The surface to cover on Tail terminator, a protein from Micrococcaceae, is mostly strand, edged by a short loop. It mixes greasy patches with charged and polar side chains, so a binder has to satisfy both.

Target: MSATTDLLEGIARQLHTAGIGVYNPDGVYTPEQVGIVLKVVPASPDRVIVLNVYTPGAADNPDQPLSTTAVQVRTRGRANKPFDTDETLDAVNTLLQGQEQYRYGTVQALAVTRTSSVPLGQDGNKRFEHADNYYVDVELPPTLHRQ

The starting point is a helical minibinder of 94 residues.

Starting binder: SPNYSDDEAQEILVKLYRKYESDDLLNLAFILADIREKRSKGIKFSKRQAAGTLKELRMYFEKSKEIKDEEDRELAQAVIPLMMDRVEELAESN

Predicted starting complex, target first:
Amino acid sequence: MSATTDLLEGIARQLHTAGIGVYNPDGVYTPEQVGIVLKVVPASPDRVIVLNVYTPGAADNPDQPLSTTAVQVRTRGRANKPFDTDETLDAVNTLLQGQEQYRYGTVQALAVTRTSSVPLGQDGNKRFEHADNYYVDVELPPTLHRQ
Amino acid sequence: SPNYSDDEAQEILVKLYRKYESDDLLNLAFILADIREKRSKGIKFSKRQAAGTLKELRMYFEKSKEIKDEEDRELAQAVIPLMMDRVEELAESN
């Protein structure tokens, strides 16, 4: 599919395989799960990991075989449990930080580095949210002007 | 005119995000967090990163004009140019 899709689904499956959450795009999440979802913040379950591509700010240089994609790892915890997101993000960081040469479908991720962390306060249901931003250096496919 | 610290600017963006639940405001909060991390660690934006980030911030400034509440609109319009200044300060020259 698209490089963005391969990256996000690949990370979601990677987190699932590591036991950090459950990625079930065709099903329903239970209240006890940490649900891994792409792009859209669901009403339930309380605990989620929402993956999105945050605009990287980079204008790709057509002469370079590499670009940086920013991946937002947004988490939400249970009502009145301020450390749920910290625990989830620590687990994600342990898995992803410093990873080299990992393939997500058609995407070769050369390096993964967390660059920032943003506490997002509570939602209307007293569920804390916190997001980490990861830079993923992605190998670009050849073009007519780049080999 | 207001002269927000990075911490105050971050708090403003998160409050606005929680009020409007706007992906734009979340992305702005994320950009500011990147700026703060780079300033804290003495890290620069590459020329390419700075140019792209500034383009994105200009787009968000234009979209902030659509915020209906005057006070909230003025807060966004104070914070976004401050972020642009920070990106320029942290940009590599070539």

On the target, Tyr54, Val118, Leu120 and Ala131 offer hydrophobic or aromatic surface. Arg74 and Glu129 bring opposite charges, and Pro56 to Asn61 form the loop. In the starting model, the binder's helix 1 places Val14 against Leu120, Tyr17 in hydrogen bonds with Arg74 and Glu129, and Arg18 in a salt bridge with Glu129. From helix 2, Leu26 covers Arg74 and Leu120, while Phe30 lies among Tyr54, Gln72, Val118, Ala131, Asp132 and Asn133. Structures and binding effects alike are computed here; none has been measured.

## Trial 1: V14K + F30N

Put simply, V14K + F30N is predicted to make this binder stick to the target less tightly. The running best stays the starting design. Val14 gives up its contact with target Leu120, and Lys14 only grazes Val118 and Pro119. Phe30 loses most of its broad contact; Asn30 keeps Asn133 and adds a hydrogen bond from its own backbone to Ser116. Elsewhere, binder Asp34 now touches Thr115 and Arg48 hydrogen-bonds to Thr68. A likely reason is that polar side chains replace two hydrophobic ones on greasy surface, though the pair cannot be separated.

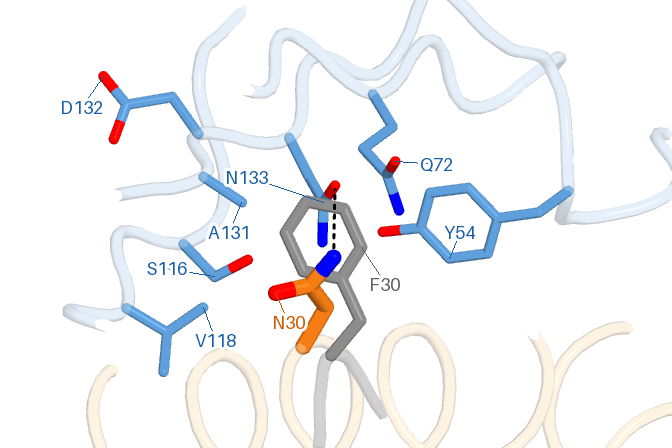
Binder swap F30N, with the old side chain in gray, the new one in orange and target residues including Tyr54, Gln72, Val118 and Ala131 in blue. Only one of the repeated predictions is pictured each time, with dashes for its possible hydrogen bonds; the discussion ignores those that don't recur across predictions.

## Trial 2: R18A + D34N + R48L

Here R18A + D34N + R48L is examined. Predicted binding to the target is greatly diminished by it, and the running best is unchanged. Before the swaps, Arg18 on helix 1 pairs with target Glu129, hydrogen-bonds to the backbone of Gln122 and rests on Asp123. Asp34 and Arg48 make only marginal contacts, near Tyr135 and the Gly57 to Asn61 loop. The mutant has no reliable modelled placement, so its new contacts cannot be read. Alanine cannot replace arginine's charge, which may contribute, but three swaps came together.

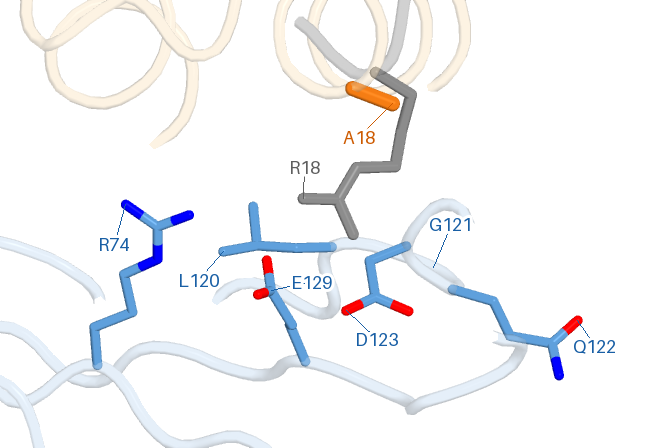
Binder swap R18A, shown with target residues Arg74, Gln122, Asp123 and Glu129.

## Trial 3: A33I + D34E + E56A

As a variant of the running best, the A33I + D34E + E56A mutant is a weaker predicted binder of the target, so it is not carried forward. On helix 2, Ile33 settles against target Val118, where Ala33 made only light contact. Glu34 gains hydrogen bonds to Tyr54 and Tyr135. On helix 3, Ala56 gives up Glu56's faint contact with Tyr54, Thr55 and Gly57. Most of these changes look favorable, so the contacts do not explain the loss.

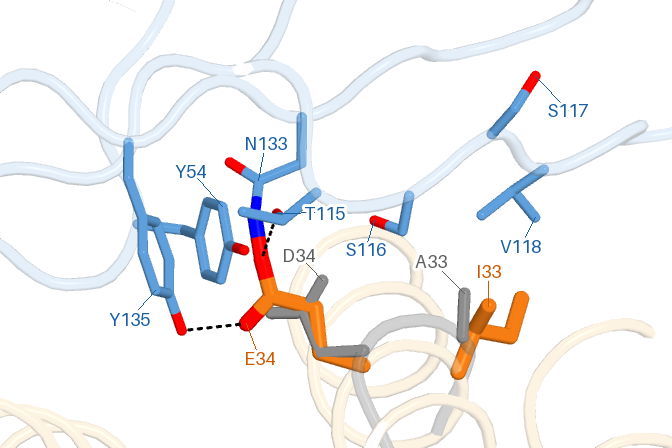
Binder swaps A33I and D34E, shown with target residues Tyr54, Val118 and Tyr135 among others.

## Trial 4: P2E

P2E in the binder, when compared with the running best, produces equivalent predicted binding. The running best is kept as it is. Residue 2 lies in a loop near the start of the chain, and neither Pro2 nor Glu2 makes a steady contact with the target. A swap this far from the interface would be expected to matter little.

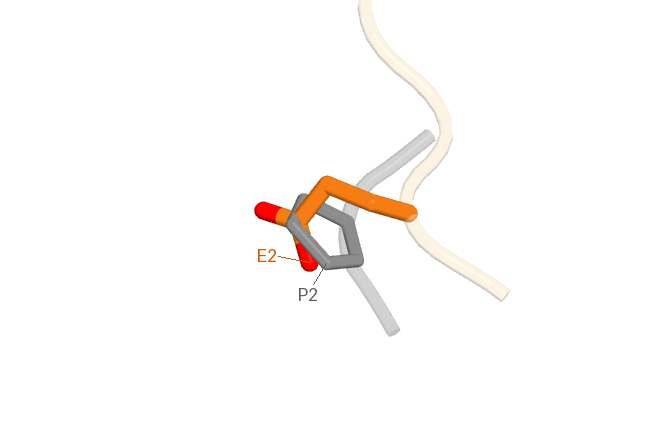
Binder swap P2E, with the old binder laid onto the new pose and no target residue close enough to be drawn.

## Trial 5: F30Y

Taken on its own, F30Y appears to disfavor binding in the prediction, and the running best remains the starting design. Tyr30 keeps contact with target Gln72, Val118 and Ala131 but loses Tyr54, Asp132 and Asn133. Binder Arg48 picks up a contact with Asn61. Tyrosine is still aromatic, so the likely cost is its extra polar hydroxyl in a spot that phenylalanine fills well.

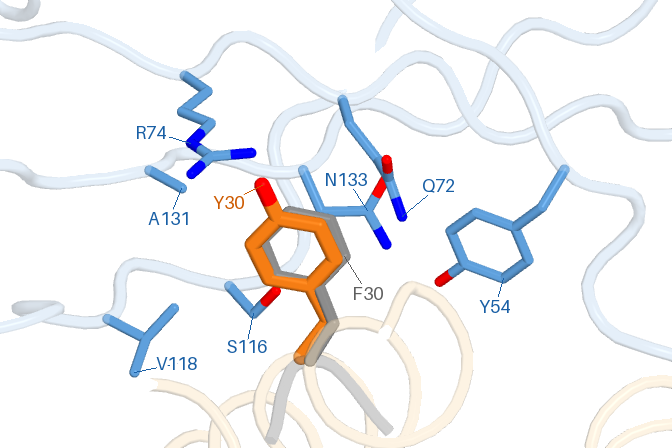
Binder swap F30Y, shown with target residues Tyr54, Gln72, Val118, Ala131 and Asn133 among others.

## Trial 6: A29L

Consequence of A29L: strengthened predicted binding. The mutant becomes the running best, and Leu29 is carried forward. On helix 2, Ala29 only brushes target Val118, whereas Leu29 rests firmly against it. The larger hydrophobic side chain probably covers more of this greasy surface.

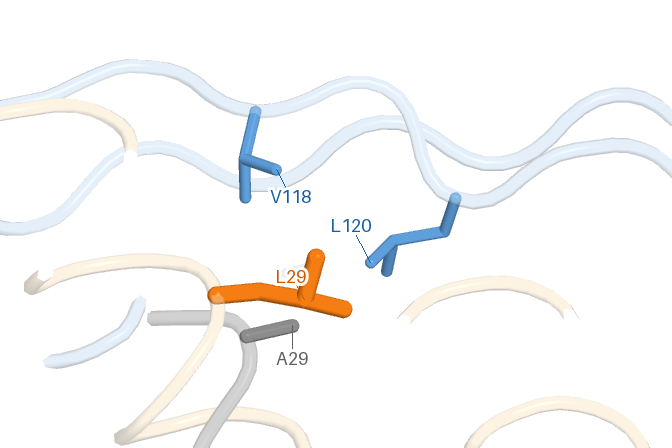
Binder swap A29L, shown with target residues Val118 and Leu120.

## Trial 7: D23E + A33R

Put simply, D23E + A33R is predicted to leave this binder sticking to the target just as before. The running best does not change. Glu23, at the start of helix 2, gains a hydrogen bond to target Asn52, which Asp23 merely approaches. Arg33 lies against Val118, where Ala33 made light contact. These added contacts bring no predicted gain, and the contacts alone do not say why.

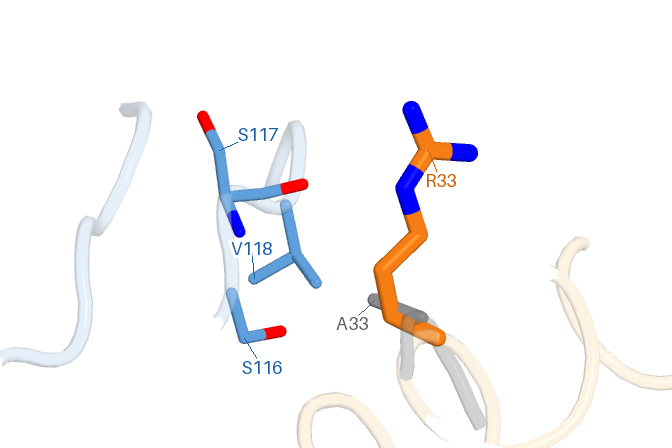
Binder swap A33R, shown with target residues Ser116, Ser117 and Val118.

## Trial 8: G52A

Here G52A is examined. Predicted binding to the target is diminished by it, and the running best stays in place. Gly52 on helix 3 sits lightly by target Gly57 and Ala58; Ala52 presses on Ala58. Two hydrogen bonds disappear elsewhere: binder Asn27 to Gln72, and Glu56 to the backbone of Gly57. Even one added methyl may be too bulky this close to the loop.

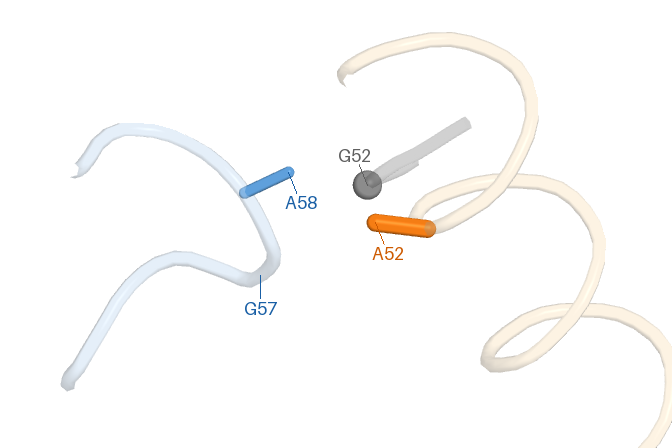
Binder swap G52A, shown with target residues Gly57 and Ala58.

## Trial 9: Y17F + D34Q + E37L

As a variant of the running best, the Y17F + D34Q + E37L mutant is a stronger predicted binder of the target. All three swaps are carried forward. On helix 1, Phe17 gives up Tyr17's hydrogen bond to target Arg74 but lies against both Arg74 and Leu120. On helix 2, Gln34 gains a hydrogen bond to Tyr135, while Leu37 touches Thr115 as faintly as Glu37 did. Binder Glu21 also forms a salt bridge with Arg74. The gain may reflect several of these contacts, and no single swap can claim it.

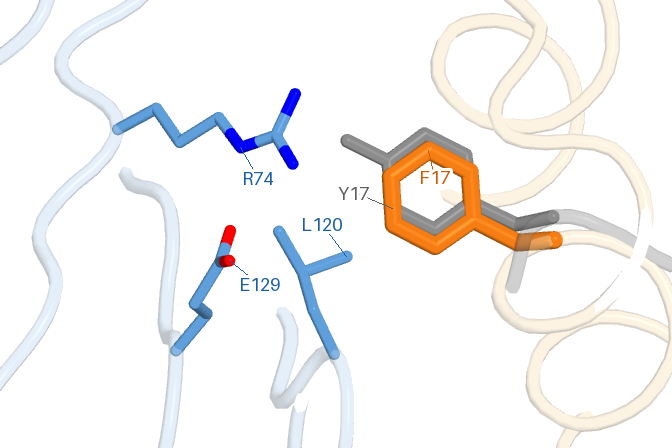
Binder swap Y17F, shown with target residues Arg74, Leu120 and Glu129.

## Trial 10: Q10H + E21D

Q10H + E21D in the binder, when compared with the running best, produces tighter predicted binding. Both swaps join the running best. On helix 1, His10 rests against target Pro119, which Gln10 only grazed. In the loop before helix 2, Asp21 keeps the salt bridge Glu21 made with Arg74, and binder Asp23 gains a hydrogen bond to Asn52. The closer contact with Pro119 may help, but the two swaps are not separated here.

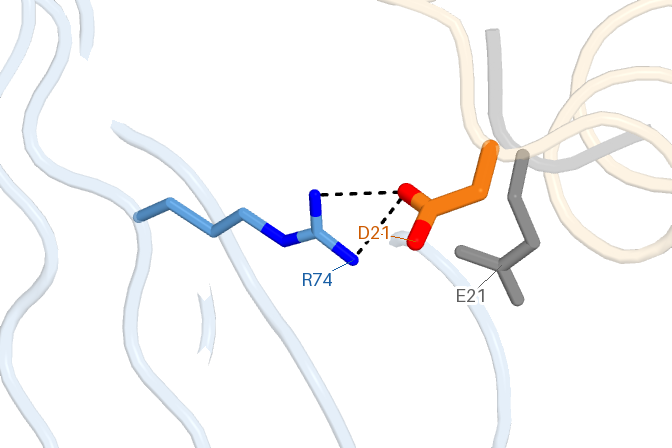
Binder swap E21D, shown with target residue Arg74.

## Trial 11: T53R

Taken on its own, T53R appears to be binding-neutral in the prediction, and the running best keeps Thr53. This helix 3 residue shares a backbone-to-backbone hydrogen bond with target Gly57. Arg53 loses it and only skims Pro56, Gly57 and Tyr135, while binder Glu56 moves against Pro56. That new contact may offset the lost bond.

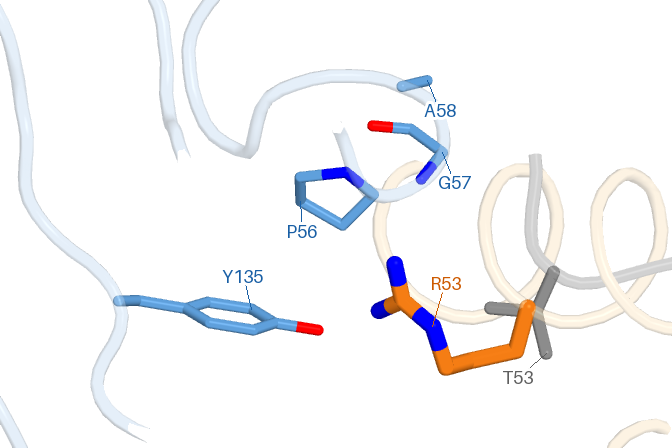
Binder swap T53R, shown with target residues Pro56, Gly57, Ala58 and Tyr135.

## Trial 12: H10N

Consequence of H10N: severely weakened predicted binding. The running best retains His10. Histidine's contact with target Pro119 vanishes, and Asn10 finds no steady partner. Asparagine is smaller and lacks the aromatic ring, which fits the direction of the change, but one lost contact hardly accounts for so large a drop.

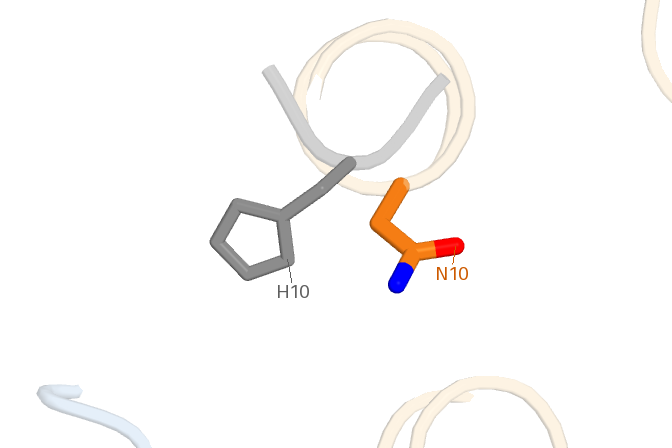
Binder swap H10N, with the old binder laid onto the new pose and no target residue close enough to be drawn.

## Trial 13: D21H

Put simply, D21H is predicted to make this binder stick to the target less tightly, so the running best holds on to Asp21. The salt bridge to target Arg74 is lost, and His21 makes no steady contact in its place. Histidine lacks the negative charge that would attract arginine, which is the probable reason.

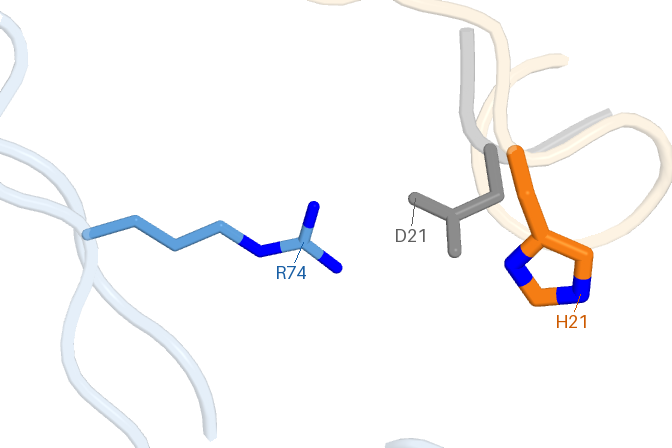
Binder swap D21H, shown with target residue Arg74.

## Trial 14: R18Q + D23E + T53I

Here R18Q + D23E + T53I is examined. Predicted binding to the target is greatly diminished by it, and the running best stands. Arg18 had its salt bridge with target Glu129 and hydrogen bonds to the backbone of Leu120 and Gln122; Asp23 bonded to Asn52, and Thr53 to Gly57 through the backbone. The mutant's placement is too uncertain to show what replaces them. Glutamine cannot supply arginine's charge, a plausible part of the loss, but the swaps are not isolated.

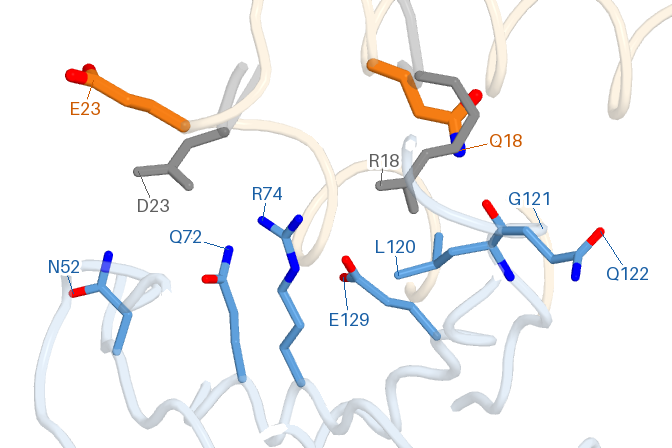
Binder swaps R18Q and D23E, with the mutant laid onto the earlier design's pose and target residues including Asn52, Arg74, Gln122 and Glu129.

## Trial 15: F30R

As a variant of the running best, the F30R mutant is a far weaker predicted binder of the target, and Phe30 stays. Arg30 keeps only Asn133 of the contacts Phe30 had with Gln72, Val118, Ala131, Asp132 and Asn133. Other binder contacts go too: Val14 with Leu120, Asp23 with Asn52, and Asn27 with Gln72. A charged side chain probably suits this largely hydrophobic spot poorly.

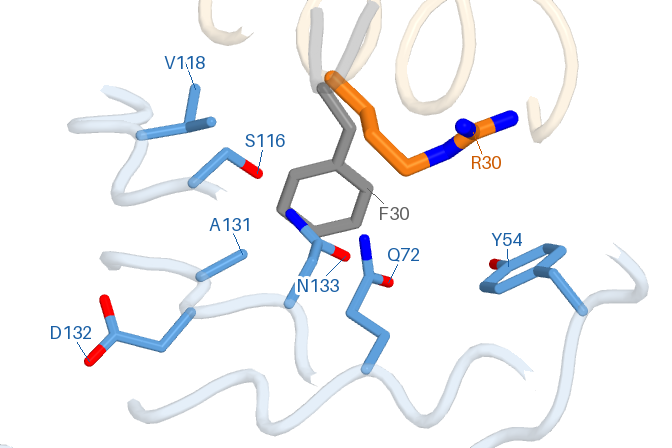
Binder swap F30R, shown with target residues Gln72, Val118, Ala131 and Asn133 among others.

## The design that stands

The overall best is the mutant from Trial 10, which carries Q10H, Y17F, E21D, A29L, D34Q and E37L. It is predicted to bind far more tightly than the starting design.

Final binder: SPNYSDDEAHEILVKLFRKYDSDDLLNLLFILAQIRLKRSKGIKFSKRQAAGTLKELRMYFEKSKEIKDEEDRELAQAVIPLMMDRVEELAESN

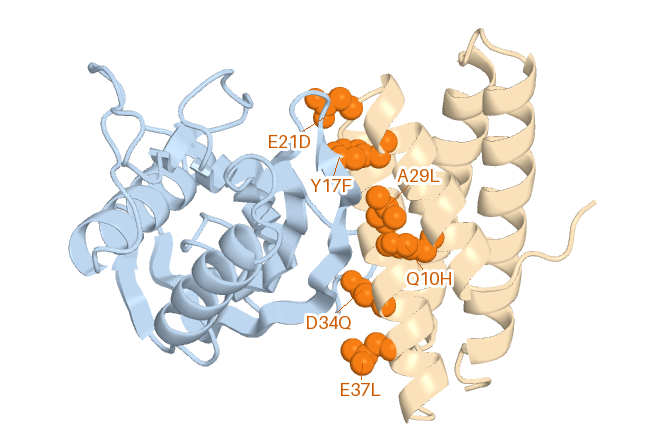
The whole final complex, with the target in pale blue, the binder in pale orange and the side chains that differ from the start as orange spheres.

## What this target wants from a binder

The predictions favor a hydrophobic core on helix 2. Position 30 wants phenylalanine: tyrosine and arginine each weaken predicted binding alone, and asparagine does so alongside V14K. Position 29 wants leucine against target Val118. On helix 1, Val14 and Phe17 suit the greasy side of Leu120, though each was tested only in company.

Charge matters around that core. Position 21 wants an acid facing Arg74, since both glutamate and aspartate form the salt bridge and histidine loses it. Arg18 looks worth keeping for Glu129; both mutants lacking it fare far worse, but always with other swaps present. His10 against Pro119 is favored over asparagine, for reasons the contacts only partly explain. At position 34, glutamine appears in a stronger mutant, while asparagine and glutamate appear in weaker ones, all in combinations.

Near the target's loop, keep Gly52 small. Positions 2 and 53 tolerate the single swaps P2E and T53R, so they are freer ground, though T53I appears only in a failed combination. Above all, avoid putting polar or charged side chains at position 30, and do not assume that an extra contact means tighter predicted binding.